# Side-chain swaps in a minibinder against a bacterial acyltransferase

The target was a bacterial acyltransferase.

Target sequence: MNDTYSEITKLLEELRIKKKEEFNRKVPIGDLLTERHENARKLGFGEGTTCYDNVHIIGDVKIGKHTYIGPNVYIDGTGGLEIGDYCSIGAGVQIYTHNSLMWALTLGKEPYERMPVKIGSGVYICPNTIIAMGVTIGDQCVIGSLSLVTRSIPPRSKAWGSPARVMGTIDDYFSEKLTEPVHE

Starting binder sequence: SSDELKDEVEERLGDDDVKFKDEEEAEEFFKELVESDEQDVLVAAAAALTDSEDGKLSKEKQKYMKIWIAILEEKFGAGNSHVKFLKEELAKR

Here is the predicted structure of the unmutated complex.
């Protein structure tokens, strides 16, 4: 091994020990070498947002403040993507803003299609859910795991399934009725 | 009841062909939904009105969505989350 390889290996072992001591975690090398707030800051995301190093991001993506982006999330922003504040994007969630369906079916005669996705604030998307292009998810929604969201989801919904269906309101999680923030 | 209103929402708005006699009947129904002040009724109405198979709303749903937006905006203001959501969906066509 050359000196550079040995130095990197030594550093990784030190970081592995530190991560285990501070957080009781065993994580991939990319997570050892990076810091999740810095990852999000370098990508231009809002204050307090965190992003794992293994998140795949392409295209134009705007993400607000205090949003958690879990590991192995795939974000296609080539058609435009906005995510608001205080969201939790679960591990393995995939968000698409383009597809090549008609291109493939027509043997290249039709172009790729692009449609933006907009996700509001206070949205909790459970792991491994897929969001199709052109979808709007309103503020304060919960989307169940392993869902396929092909249609827009109104604010304060809970929704799940493949295809996802609105199953009720997030008010069901509270003993008291939620009120809308008053706009001034 | 909330369950009865949700069932009527699906009956009236669940298909591409909205089931109202005229705009006056729709306006009366929408005002009833708003006066119920039940979030699950409002969610059901928004879901039904924005439901489209190919991502495009019928011209009839667009018309009734505009009426619905106006009633919601008058009652709750332009900053209301449903008003913002429905305006976004209408802009997509």
């Amino acid at each position: 091994m050359n000196d550079t390889y040995s130095e990197i290996t030594k550093l990784l072992e030190e970081l592995r020990i530190k991560k285990k001591e501070e957080f009781n975690r065993k994580v991939p090398i990319g997570d050892l070498l990076t810091e999740r707030h810095e990852n999000a800051r370098k990508l231009g995301f809002g204050e307090g947002t965190t992003c794992y190093d293994n998140v795949h991001i392409i295209g134009d993506v705007k993400i607000g403040k205090h949003t958690y982006i879990g590991p192995n999330v795939y974000i296609d922003g080539t058609g435009g993507l906005e995510i608001g504040d205080y969201c939790s994007i679960g591990a393995g969630v995939q968000i698409y803003t383009h597809n090549s369906l008609m291109w493939a079916l027509t043997l290249g005669k039709e172009p790729y299609e692009r449609m933006p996705v907009k996700i509001g604030s206070g949205v909790y998307i459970c792991p491994n859910t897929i969001i199709a292009m052109g979808v709007t998810i309103g503020d304060q929604c919960v989307i169940g795991s392993l869902s396929l969201v092909t249609r827009s989801i109104p604010p304060r919904s809970k929704a799940w399934g493949s295809p996802a269906r609105v199953m009720g309101t997030i008010d069901d999680y509270f003993s008291e009725k939620l009120t809308e923030p008053v706009h001034e | 009841s909330s369950d009865e209103l949700k069932d009527e929402v699906e009956e009236r708005l669940g298909d591409d062909d909205v089931k109202f006699k005229d705009e006056e009947e729709a306006e009366e129904f929408f005002k009833e939904l708003v006066e119920s002040d039940e979030q699950d009724v409002l969610v059901a109405a928004a879901a039904a009105l924005t439901d489209s198979e190919d991502g495009k709303l019928s011209k009839e749903k667009q018309k009734y969505m505009k009426i619905w937006i106006a009633i919601l905006e008058e009652k709750f203001g332009a900053g209301n989350s449903h008003v913002k959501f429905l305006k976004e969906e209408l802009a997509k066509r």

All structures and binding effects described here were computed, and would need to be confirmed by experiment.

## E89K

The predicted effect of E89K on binding was negative. Glu89, in the binder's fifth helix, had hydrogen-bonded to the target's Thr136 and Ser152. Lysine kept the bond to Ser152 and reached the backbone of the target's Gly134, but let go of Thr136. Elsewhere, the binder's Asp37 lost its salt bridge to the target's Lys177.

A carboxylate can accept hydrogen bonds from neighboring hydroxyl groups, whereas a charged lysine can only donate them, which may explain the poorer fit. The starting design remained the best design so far.

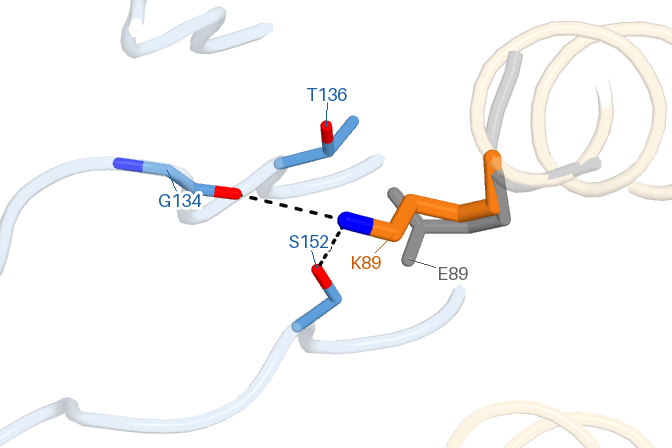
E89K is shown with the old side chain in gray, the new one in orange, and the target's Gly134, Thr136 and Ser152 in blue. These views use one predicted model apiece and draw its polar contacts as dashes; the description keeps to bonds found in a majority of the models.

## E38S

With E38S, the binder was predicted to hold the target more firmly. Position 38 lay in a binder loop, and neither glutamate nor serine made a lasting contact with the target there. Other contacts shifted: the binder's Asn80 gained a hydrogen bond to the target's Glu180 as its Ser81 lost one. The binder's Asp37 lost a backbone hydrogen bond to the target's Lys177, and its Asp40 came close to the target's like-charged Asp172.

These mixed changes did not explain the gain, though removing a charge from an acidic stretch may have helped the loop settle. This mutant became the best design so far.

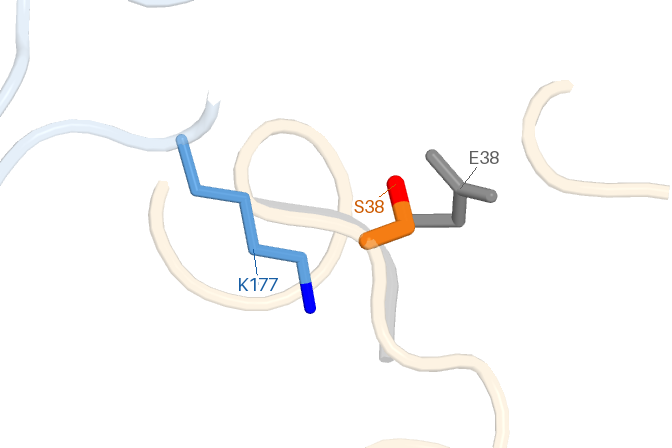
The E38S site is shown with the target's Lys177.

## S81I

Once S81I was added, binding was expected to decrease relative to the best design so far. Ser81, in the binder's fifth helix, had hydrogen-bonded to the target's Asp139 and, through its backbone, to the target's Glu180. Isoleucine still rested against Asp139 and Pro155 on the target and also reached Arg156, but both hydrogen bonds disappeared, as did the neighboring Asn80's bond to Glu180.

A small hydroxyl-bearing side chain probably suited this acidic patch better than a branched hydrocarbon. Ser81 was retained.

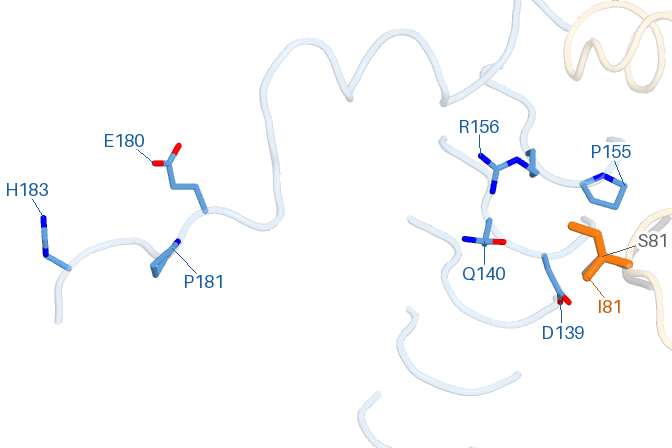
The S81I site is shown among target residues including Asp139, Pro155, Arg156 and Glu180.

## A46L

When A46L was introduced into the best design so far, modelled binding declined. Ala46, in the binder's third helix, already lay against the target's Pro154, and leucine found no additional partner. The binder's His82 gained a hydrogen bond to the backbone of the target's Pro155, but its Gln39 and Val43 both stopped packing against the target's Arg156.

The larger side chain may have nudged the helix out of place at a spot that alanine already filled. The swap was not kept.

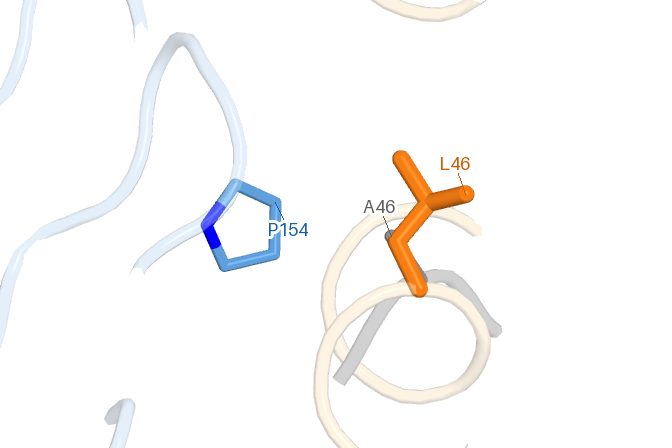
The A46L site is shown with the target's Pro154.

## A47L

As a result of A47L, predicted affinity increased. Ala47, next along the same binder helix, had only grazed the target's Pro154 and Val166, whereas leucine packed against both. The binder's Val43 moved from the target's Arg156 to Pro154, and its Lys84 traded contact with the target's His183 for a salt bridge to Asp139.

Leucine probably filled a nonpolar gap that alanine was too short to span. The same substitution thus had opposite effects at adjacent positions, apparently because only one had room to spare. This mutant, carrying E38S and A47L, became the best design so far.

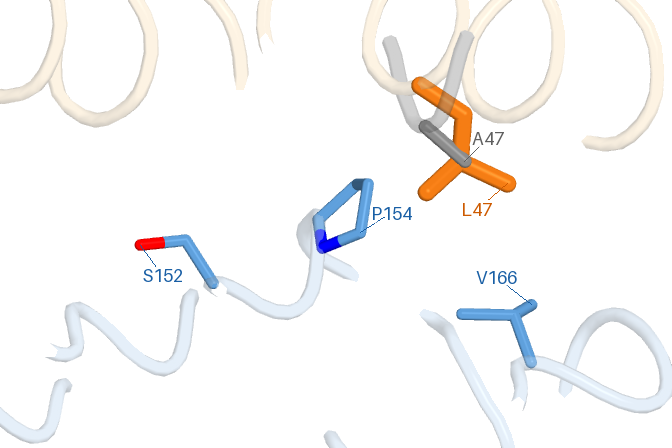
The A47L site is shown with the target's Ser152, Pro154 and Val166.

## F76Y

F76Y left predicted binding essentially as it was. Neither phenylalanine nor tyrosine at this position in the binder's fourth helix engaged the target, so the added hydroxyl had no partner across the interface. The binder's Asp51 gained packing against the target's Arg151, without an evident benefit. Phe76 stayed.

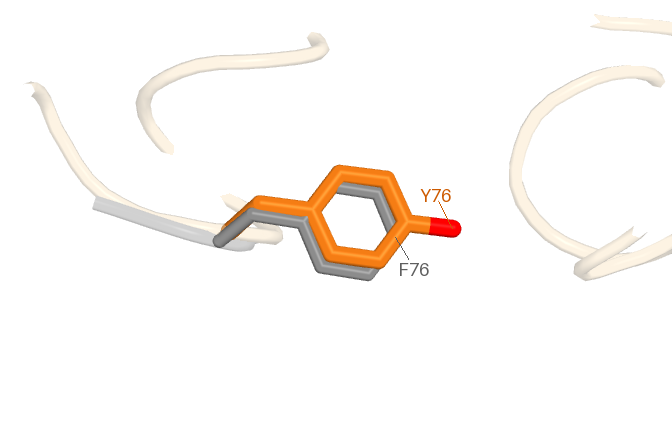
The F76Y site is shown, with no target residue near enough to draw.

## D54S

The computed effect of D54S on binding was neutral. Like E38S, it replaced an acidic loop residue with serine, and neither side chain kept in contact with the target. The binder's Asp51 again packed against the target's Arg151. Removing negative charge was evidently no general recipe for improvement, and the swap was dropped.

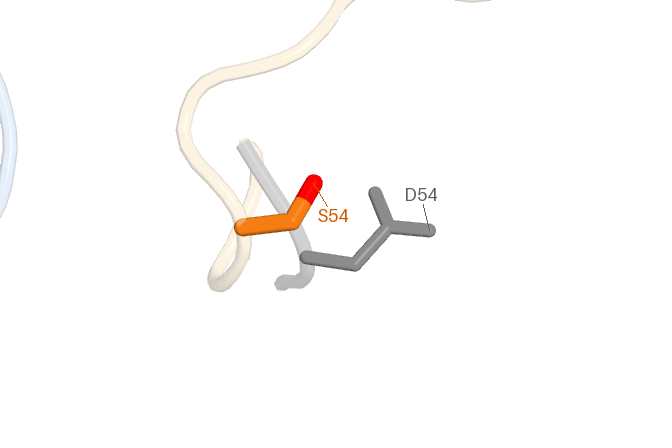
The D54S site is shown, with no target residue in range.

## W68H

With W68H, the binder was expected to hold the target about as firmly as before. The swap put a smaller, more polar ring in the binder's fourth helix, where neither residue had a steady target partner. The binder's Asp37 and Asn80 lost their bonds to the target's Lys177 and Glu180, while its Asp40 moved away from the target's Asp172. Those changes may have offset one another or simply mattered little. Trp68 was kept.

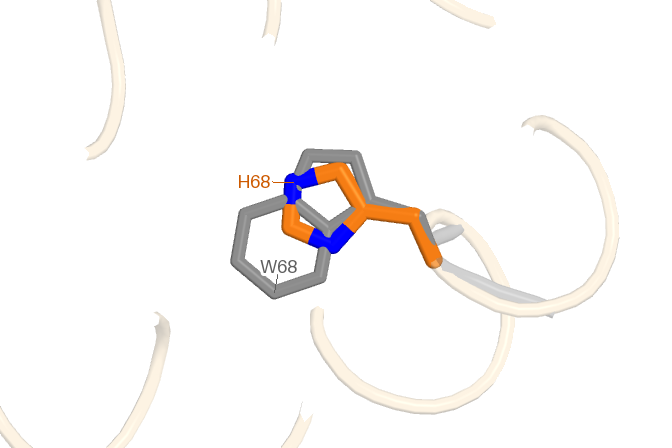
The W68H site is shown, with no target residue close enough to appear.

## D40E

With D40E in place, binding was expected to stay level with the best design so far. Asp40, in the binder's third helix, had sat near the target's Asp172. The longer glutamate packed against the target's Thr169 but remained close to Asp172. Lengthening the side chain presumably left any repulsion between the acids unresolved, and the swap was not adopted.

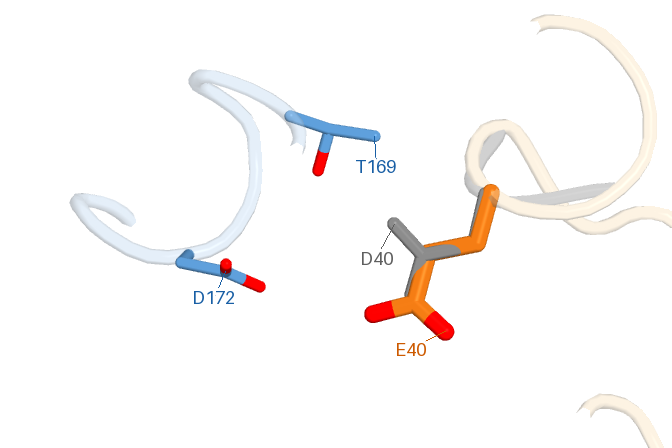
The D40E site is shown with the target's Thr169 and Asp172.

## E27K

When E27K was introduced, modelled binding held steady. The swap reversed a charge in the binder's second helix, but neither side chain had a lasting contact with the target. The binder's Lys84 regained its packing against the target's His183, to no apparent advantage. Glu27 remained.

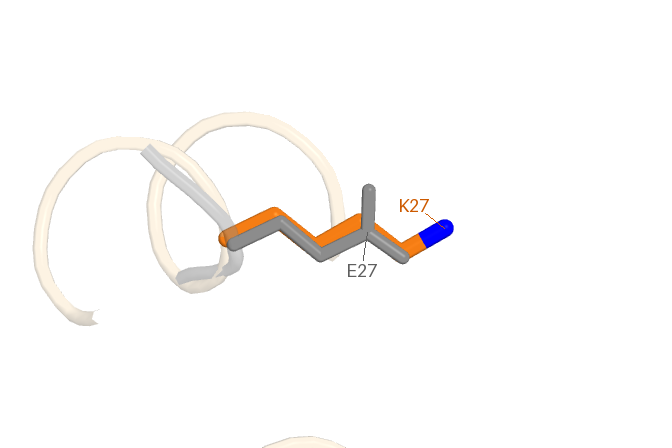
The E27K site is shown, with no target residue nearby to draw.

## D7E

After D7E, predicted affinity held. This swap preserved the charge at a position in the binder's first helix that did not engage the target in either form. Elsewhere, the binder's Asp51 packed against the target's Arg151, and the backbone of the binder's Ser52 hydrogen-bonded to that arginine. These additions brought no clear gain, so Asp7 stayed.

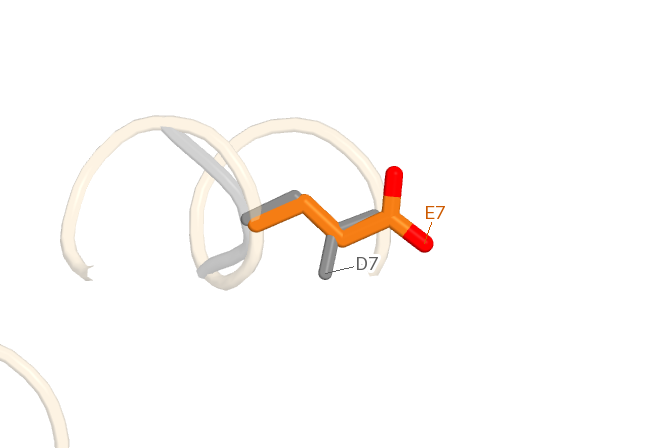
The D7E site is shown, with no target residue within drawing range.

## D3E

D3E left computed binding much as it had been. Near the start of the binder's first helix, neither aspartate nor glutamate had a steady hold on the target, and no other contacts changed. A slightly longer acid probably had little to influence there. The best design so far was unchanged.

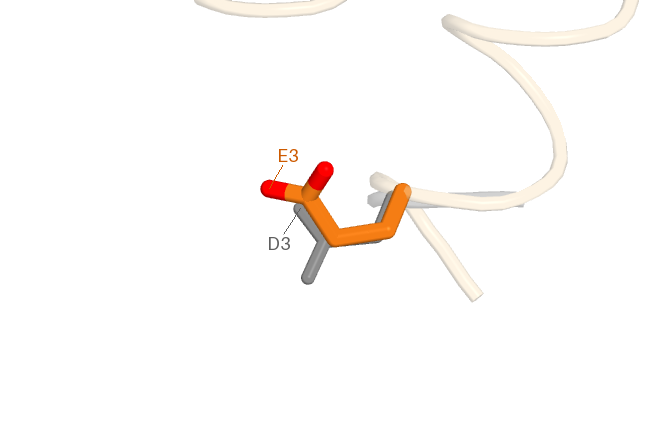
The D3E site is shown, with no target residue close enough to include.

## E32K

The predicted effect of E32K on binding was neutral. This was another charge reversal in the binder's second helix, again with no persistent target contact before or after, and the interface stayed the same. Along with E27K, it suggested that the target was insensitive to the charge at these positions. The swap was not carried forward.

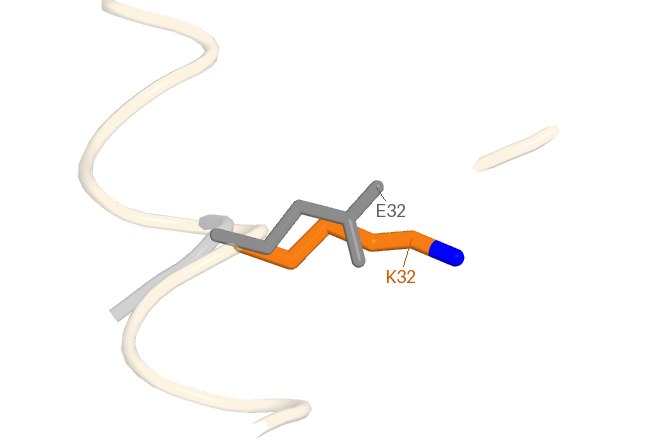
The E32K site is shown, with no target residue near enough to appear.

## Q39E

With Q39E, the binder was modelled as holding the target about as firmly. Gln39, in the binder's third helix, had packed against the target's Arg156 and Asp171. Glutamate formed a salt bridge with Arg156 and leaned on the target's Thr169 instead of Asp171. Among other shifts, the binder's Asp37 lost its salt bridge to the target's Lys177, and its Asn80 lost the hydrogen bond to the target's Glu180.

Those losses may have cancelled the new ion pair. Salt bridges can also be worth little on balance, since both partners must shed some water to form them. Gln39 was retained.

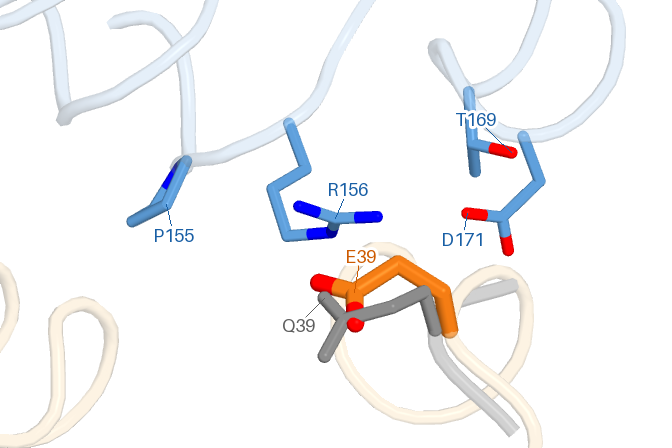
The Q39E site is shown with the target's Pro155, Arg156, Thr169 and Asp171.

## K92R

Once K92R was made, binding was expected to remain level with the best design so far. Lys92, at the end of the binder's fifth helix, had hydrogen-bonded to the target's Gly134 backbone and to Thr136 and Ser152. Arginine gave up Ser152 but kept the others, added bonds to the backbones of the target's Pro116 and Val135, and packed against Gly134 and Val135.

Both side chains are long hydrogen-bond donors, and either seemed adequate here despite arginine's wider network. Lys92 stayed.

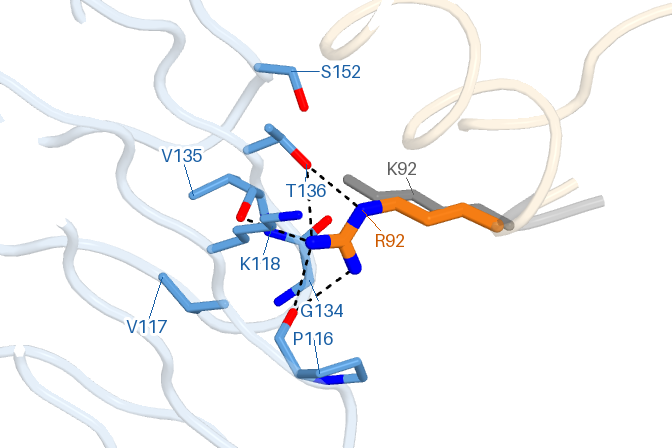
The K92R site is shown among target residues including Pro116, Gly134, Val135, Thr136 and Ser152.

## F85Y

When F85Y was introduced, predicted binding held steady. Phe85, in the binder's fifth helix, had lain across the target's Thr136, Ser152, Ile153, Pro154 and Pro155. Tyrosine covered the same residues and formed no new hydrogen bond. The shared aromatic ring probably did the work, with the hydroxyl merely tolerated. Phe85 was kept.

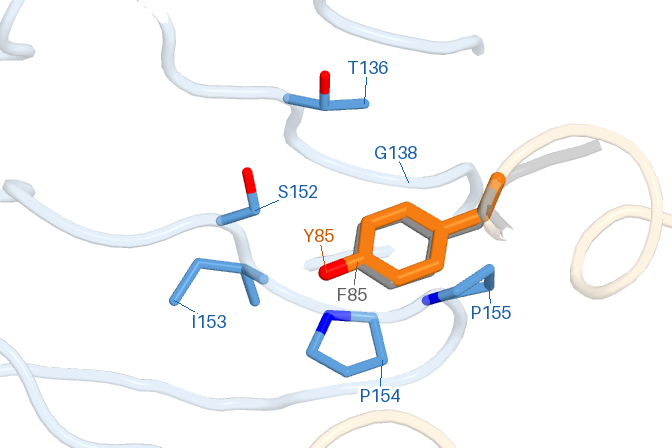
The F85Y site is shown with the target's Thr136, Gly138, Ser152, Ile153, Pro154 and Pro155.

## E89R

As a result of E89R, predicted affinity decreased sharply. The binder's Glu89 had hydrogen-bonded to the target's Thr136 and Ser152, but arginine made neither bond and only brushed Ser152. The binder's Lys92 also left Ser152, gaining bonds to the backbones of the target's Pro116 and Val135.

Both basic replacements at position 89 lost the bond to Thr136, and the one that also lost Ser152 suffered the larger drop. This suggested that the site needed a hydrogen-bond acceptor, and a positive charge one helical turn from Lys92 may have added repulsion. Glu89 was retained.

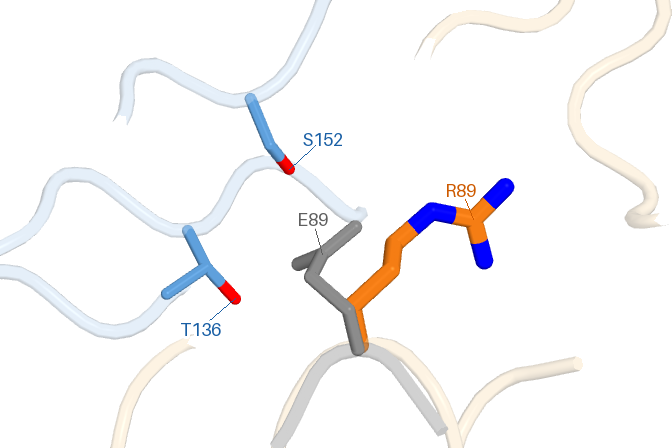
The E89R site is shown with the target's Thr136 and Ser152.

## A46M

A46M weakened predicted binding. Methionine, like alanine, packed only against the target's Pro154, while the binder's Val43 lost its contact with that proline. The binder's Gln39 gained a hydrogen bond to the backbone of the target's Pro155 and packing against Thr169, but these did not compensate.

As with leucine, extra bulk at position 46 seemed to displace the third helix, even though methionine is more flexible. Ala46 stayed.

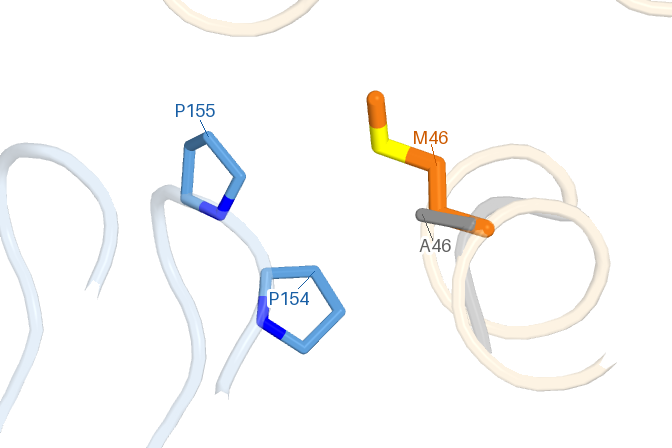
The A46M site is shown with the target's Pro154 and Pro155.

## The resulting design

The best design overall carried E38S and A47L. It was predicted to bind far better than the starting design, and its interface was modelled with confidence.

Final binder sequence: SSDELKDEVEERLGDDDVKFKDEEEAEEFFKELVESDSQDVLVAAALALTDSEDGKLSKEKQKYMKIWIAILEEKFGAGNSHVKFLKEELAKR

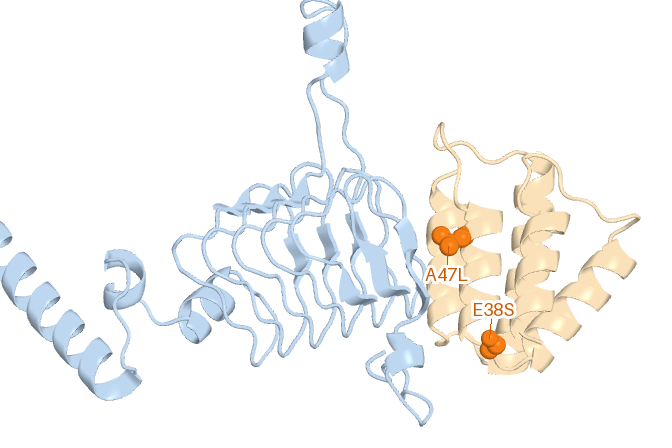
The whole final complex is shown with the target in pale blue, the binder in pale orange, and the side chains that differ from the start as orange spheres.

## What this target wants from a binder

The predictions favored nonpolar side chains of the right size around the target's Pro154 and Pro155. The binder's third helix supplied Val43, a small alanine at 46, and a leucine at 47 long enough to pack against the target's Val166. Its fifth helix supplied His82 and an aromatic ring at 85, where phenylalanine and tyrosine served equally well.

Around that patch, the predictions favored matched polar groups on the binder: glutamate at 89 for the target's Thr136 and Ser152, serine at 81 for the target's Asp139 and Glu180, and lysine or arginine at 92 for the backbone around the target's Gly134. Serine was also preferred to glutamate at binder position 38, for reasons that remained unclear. The binder's Asp37, Asp51, Lys84 and Glu88 formed salt bridges with the target's Lys177, Arg151, Asp139 and Lys118, respectively, although none was tested by a swap of its own.

The changes to avoid, according to the predictions, were a basic residue at binder position 89, especially arginine, a bulky one at 46, and isoleucine at 81. Most swaps away from the interface made no appreciable difference, and extra contacts alone did not guarantee stronger predicted binding. The clearest lesson was to fill an existing nonpolar gap while preserving the hydrogen bonds around it.